# Editing a minibinder against a Cse2 family protein

The target is a CRISPR-associated protein of the Cse2 family, from Chromatiaceae.

Target sequence: MSTEAPDFAEYHARFERLPNGAKAGLRRAAEPDDLRDLPGLYHLFPGSRPSNQETLLAFFLPWCPELNSNTGFMTLCANSISEERIMQIARANPPDDLIALRRLVMQLHPAVGWLDLAPLLWYWGSKKTGSSKRRLVEGYYIALHKIDQGDK

Starting binder sequence: SMTLRELFAEYLRLIIKYRASGSERKKREYASQMQKVGEQIADKVMAYGIDESYLDDFWLIAYEYIYGEIDEEQVREQLEELLEILEALM

A model of the two together, with the target as the first chain:
Amino acid sequence: MSTEAPDFAEYHARFERLPNGAKAGLRRAAEPDDLRDLPGLYHLFPGSRPSNQETLLAFFLPWCPELNSNTGFMTLCANSISEERIMQIARANPPDDLIALRRLVMQLHPAVGWLDLAPLLWYWGSKKTGSSKRRLVEGYYIALHKIDQGDK
Amino acid sequence: SMTLRELFAEYLRLIIKYRASGSERKKREYASQMQKVGEQIADKVMAYGIDESYLDDFWLIAYEYIYGEIDEEQVREQLEELLEILEALM
């Protein structure tokens, strides 16, 4: 019973209410496990040990200031990011895949909408992890094709 | 192709215009150009086998400038410091 996605907008609101020092700490983390030593993680997810999924959300939250974006995440990637970068993320093993994905989001900052990205992160560590990476690859190439056709 | 120094200069030019702009449409256009220059910077770092964690430093400097934590003189200085480190690694 229980694989329902959380209210991603609530997590964004919680991050925005954090003290600036906690936001800065989360922003500078180099990999997901670094967050487990940071007070901001426990302020975002109080009351129990934060899950791996919740930790991933916190790893990306500082770099997604906009709740929504006019341009979808895959279109942002297709406009600016090489095929090689996308395929490196898809082929990499944890945690290198997440580190590379976060670096890409940092490069696209501040254009990435939180509600576009958060579902990809929530399901990233599922037993169907290759399925999530397949969605990234397929979404990228669909967007790339639309751009080549003059679509927006 | 542009050298890393030329790419840093172009990124700096764009980010200054981004922060100075009062137009959301212009901000989106500058951001798009910054993202593309950023990809060329990333490509150079990867091509020379330099540790990609230096890109995190680049994006943090950019973040601090965009949100007003550092001013124009500081972003120029911090990017120059980073560029000198990267050029020494090439």

All structures and outcomes here are computed predictions, not measurements.

## The surface around target R27, W63 and S80

The first variant makes two edits in binder helix 3, W59F and L60E, and is predicted to bind more strongly than the starting design. F59 rests against target W63, M106 and Q107, as the tryptophan does. L60 lies against target R27, R28 and W63, whereas E60 touches R27 and W63 and forms a salt bridge with R27. An acid plausibly suits this basic patch, but neither edit is tested alone.

The binder also shifts: its Y18 moves from target P110 to E66, and its Q35 loses hydrogen bonds to target Q107 and L108. This variant becomes the template, the design that receives further edits.

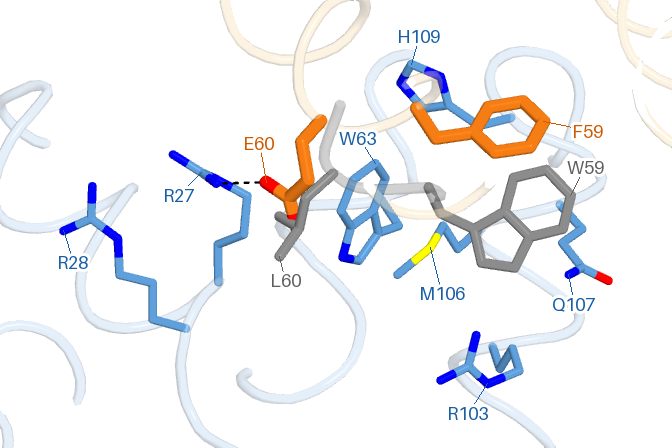
W59F and L60E, with old side chains in gray, new ones in orange and target residues, including R27, W63, M106 and Q107, in blue. Each close-up shows one of several predicted models, with close polar atoms joined by dashes; the text counts only contacts that most of the models share.

For predicted binding, E39Q in helix 2 is beneficial. Both side chains touch target S80, although only the glutamate hydrogen-bonds to it, so the local contacts do not explain the gain. Elsewhere, binder E52 gains a salt bridge with target R103, which may contribute. Q39 joins the template.

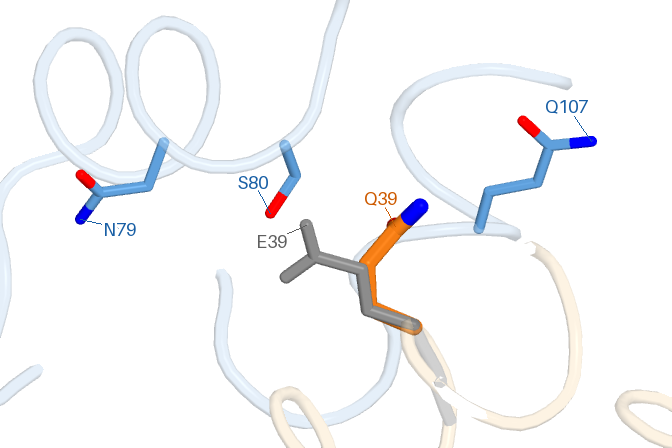
E39Q beside target N79, S80 and Q107.

The modelled effect of Y63F in helix 3 is roughly null. Without its hydroxyl, the ring still meets target R27, P62 and W63, and adds P65 and H109. Binder Y11 gains a hydrogen bond to target H109, while binder Y67 loses one to target E16. The hydroxyl appears dispensable, but the template keeps Y63.

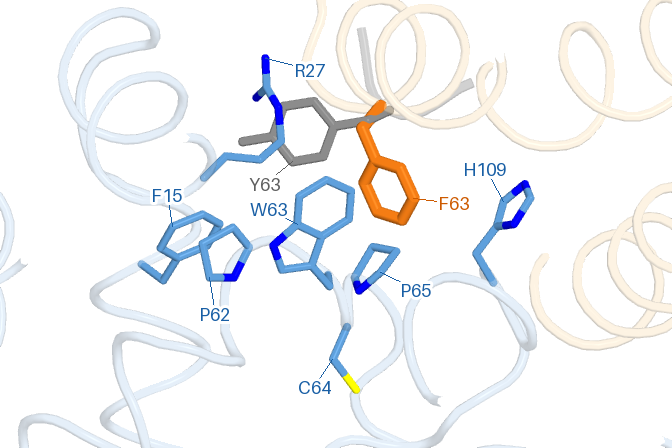
Y63F among target R27, P62, W63, P65 and H109.

## The target arginines R27 and R103

Computed for E60W in helix 3: much weaker binding. E60 pairs with target R27 and touches W63; with tryptophan there, the binder cannot be placed reliably on the target. A bulky, neutral ring cannot replace the salt bridge and may crowd the site. E60 stays.

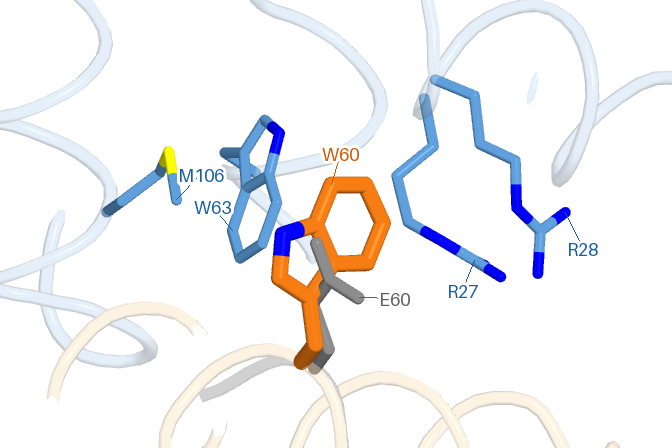
E60W with target R27, R28, W63 and M106.

It seems from the prediction that the D56G variant binds far less strongly than the template. D56, in helix 3, forms a salt bridge with target R103, while glycine makes no lasting contact. Losing the charge pair is a likely cause, and glycine's flexibility may also loosen the helix. The edit is dropped.

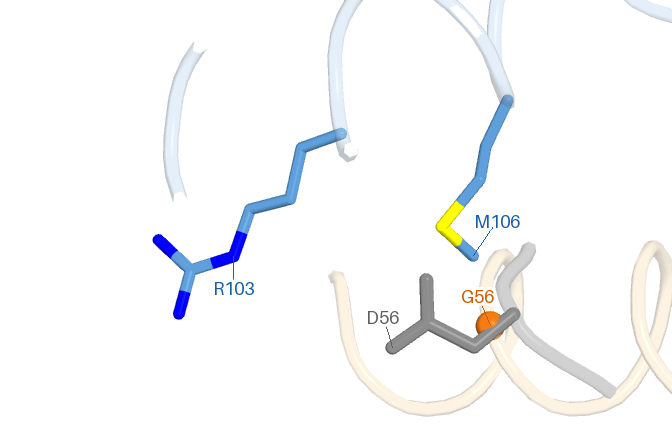
D56G near target R103 and M106.

For predicted binding, Q39E in helix 2 together with E69T in a loop is very harmful. In the template, Q39 touches target S80, and E69 touches target N20 and pairs with R27. The variant has no dependable bound arrangement. It both undoes an earlier gain and removes a salt bridge, so each edit may bear part of the cost. Neither is kept.

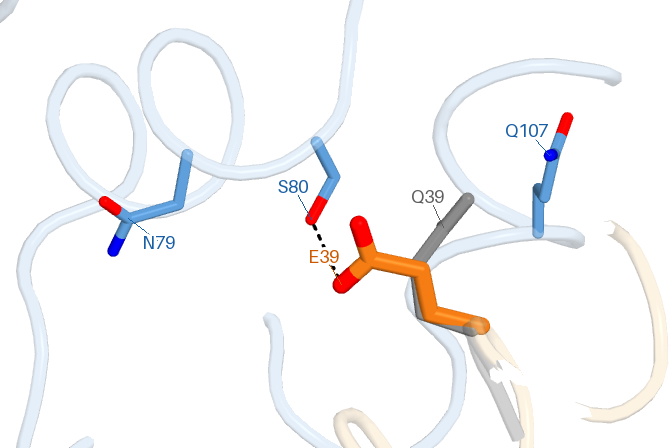
Q39E alongside target N79, S80 and Q107.

The modelled effect of E52D with F59N, both in helix 3, is strongly unfavorable. Binder E52 pairs with target R103, and binder F59 covers target W63, M106 and Q107; after the edits, the binder's placement is uncertain. Aspartate may be too short to reach the arginine, and asparagine too small and polar for the patch, but the two effects cannot be separated. The template is unchanged.

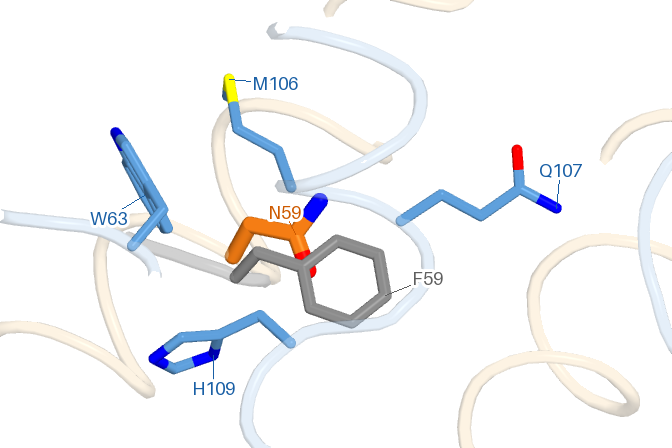
F59N with target W63, M106, Q107 and H109.

## The target stretch from E66 to T71, and the area by R27

Computed for R28E in binder helix 2: weaker binding. The binder's arginine lies along target N68 and S69 and hydrogen-bonds to N70. Glutamate keeps a hydrogen bond to N70 but brings a negative charge close to target E66, so repulsion is a likely cause. The binder keeps R28.

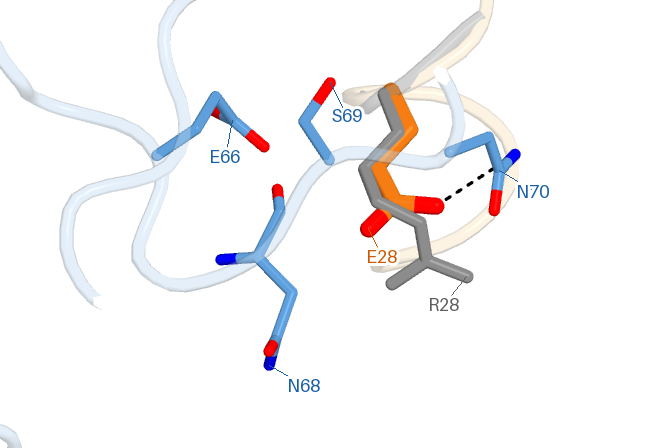
Binder edit R28E beside target E66, N68, S69 and N70.

The K27Y variant, also edited in helix 2, is expected to bind less strongly than the template. Binder K27 only grazes target E66, and tyrosine finds no consistent partner. Binder R28 also loses contact with target N68 and S69, and binder A31 with target P110, although other contacts form. This rearrangement, or the loss of a positive charge near target E66, may be responsible. K27 is retained.

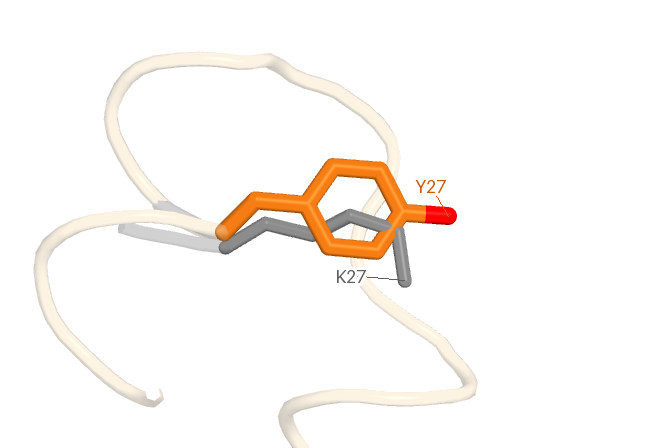
K27Y, with the old binder overlaid on the new pose and no target residue near enough to draw.

For predicted binding, E64H in helix 3 is very harmful. The glutamate's salt bridge with target R27 gives way to a hydrogen bond from histidine. Histidine is mostly uncharged at neutral pH, which suggests that this arginine needs an opposite charge more than a merely polar partner. E64 stays.

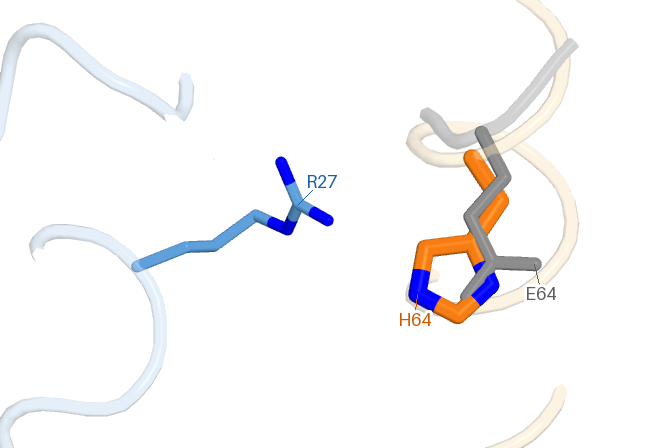
E64H next to target R27.

The modelled effect of R28N in binder helix 2 is about null. Asparagine gives up the arginine's packing against target N68 and S69 and its hydrogen bond to N70, and only brushes these residues and E66. Those contacts therefore look expendable, which supports repulsion as the trouble with glutamate here. The edit is not carried forward.

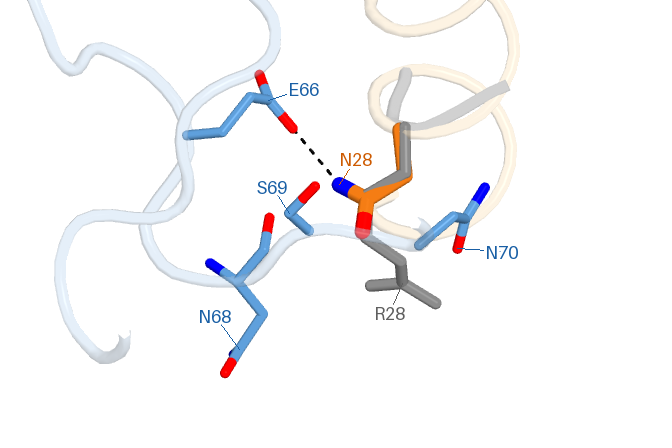
Binder edit R28N with target E66, N68, S69 and N70.

Computed for S32L in helix 2: essentially unaltered binding. Serine skims target N70, T71 and A111, and leucine sits just as lightly by T71, L76 and A111. The larger side chain probably buries too little surface to matter. S32 remains.

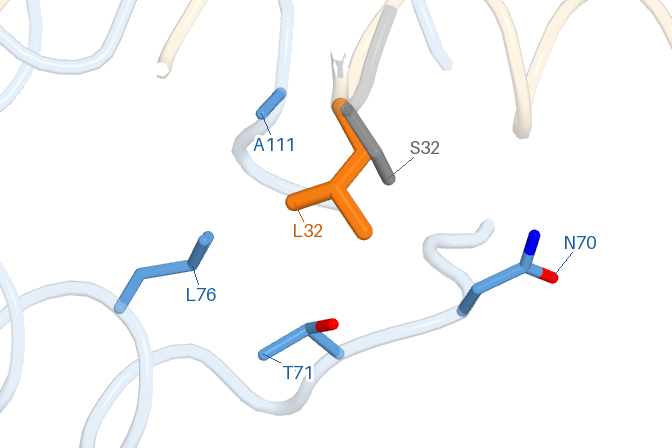
S32L near target N70, T71, L76 and A111.

## Binder helices 3 and 1, facing target R103, E16 and E66

It seems from the prediction that the D56Y variant binds far less strongly than the template. In helix 3, tyrosine leans on target R103 and M106 in place of the aspartate's salt bridge, and binder E52 loses its own bridge to R103 as well. Since both tiny glycine and bulky tyrosine fare badly, the missing negative charge is the simplest explanation. D56 is kept.

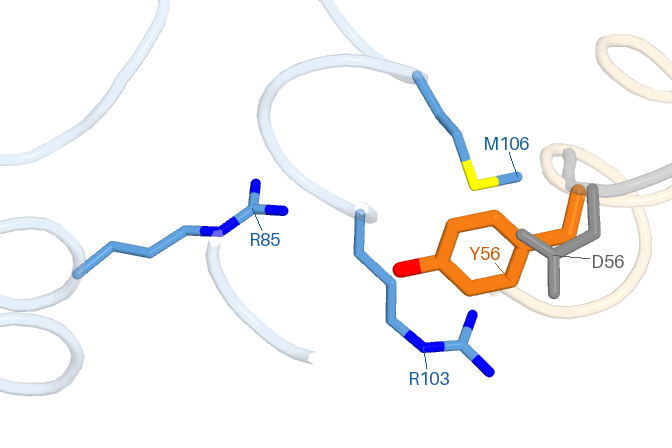
D56Y among target R85, R103 and M106.

For predicted binding, Q39G in helix 2 combined with Y67W in helix 3 is very harmful. Binder Q39 touches target S80, while binder Y67 lies against target F15, E16 and K23, with a hydrogen bond to E16 and a backbone hydrogen bond to N20. The variant yields no trustworthy complex, so its contacts cannot show which edit is responsible. Both are discarded.

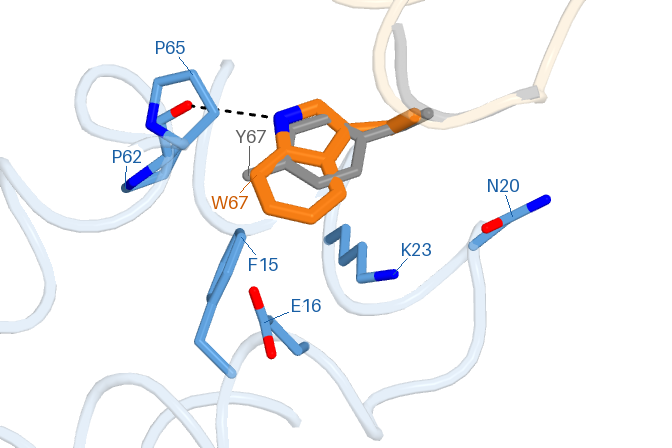
Y67W with target F15, E16, N20 and K23.

The modelled effect of Y18Q in helix 1 is strongly unfavorable. Y18 rests against target E66 and hydrogen-bonds to it; with glutamine, no bound position is predicted with confidence. Glutamine can also form hydrogen bonds, so the ring's reach or packing may be what is missed. Y18 stays.

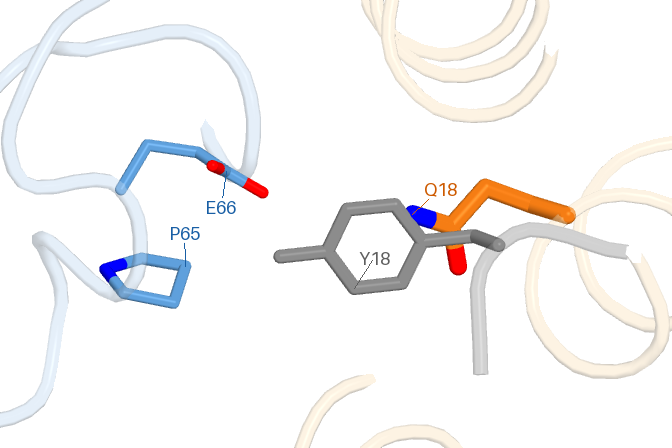
Y18Q beside target P65 and E66.

Computed for Y67H in helix 3: tighter binding. Where tyrosine contacts target F15, E16, N20 and K23, histidine instead sits against target H109 and hydrogen-bonds to it. The binder shifts too. Its Q35 regains hydrogen bonds to target Q107 and L108, and its K36 meets target S80, while its Y18 leaves target E66. The smaller ring may allow a better overall fit, so the gain need not come from the histidine pair alone. H67 joins the template.

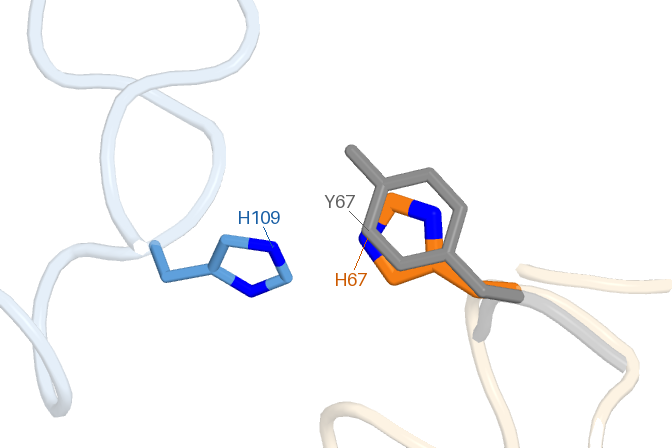
Y67H and target H109, with the old binder overlaid on the new pose.

## The whole interface

The best design overall carries E39Q, W59F, L60E and Y67H, and is predicted to bind far more strongly than the starting design.

Final binder sequence: SMTLRELFAEYLRLIIKYRASGSERKKREYASQMQKVGQQIADKVMAYGIDESYLDDFFEIAYEYIHGEIDEEQVREQLEELLEILEALM

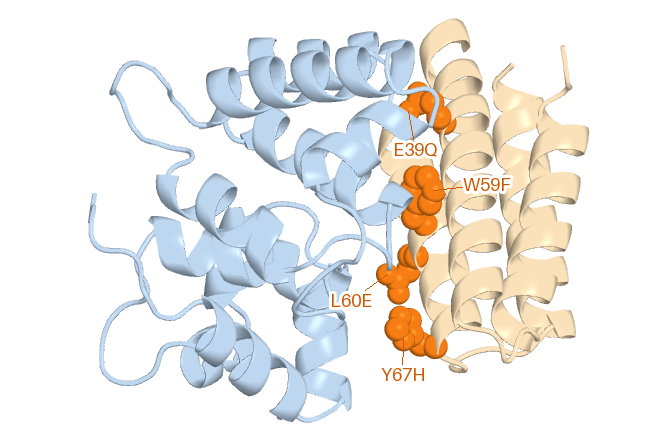
The final complex, with the target in pale blue, the binder in pale orange and the side chains changed from the start as orange spheres.

The predictions favor a binder that meets this target's arginines with acids. In the final complex, binder E52 and D56 pair with target R103, while binder E60, E64 and E69 share target R27 and R28. Single edits give the clearest support to the acids at positions 56, 60 and 64.

Alongside these charges, the predictions favor rings. Binder F59 lies on target M106 and Q107, binder Y18 on target P110, and binder H67 on target H109. Binder position 63, against target R27, W63 and H109, accepts tyrosine or phenylalanine in the earlier template. At binder position 39, neutral glutamine is preferred to glutamate, and it ends up hydrogen-bonded to target S82, R85 and Q107.

At the margins, asparagine at binder position 28 and leucine at 32 make little predicted difference. The predictions argue against an acid at position 28 near target E66, tyrosine at 27, glutamine at 18, and trading the acids at 56, 60 or 64 for neutral side chains, even ones that still touch the target.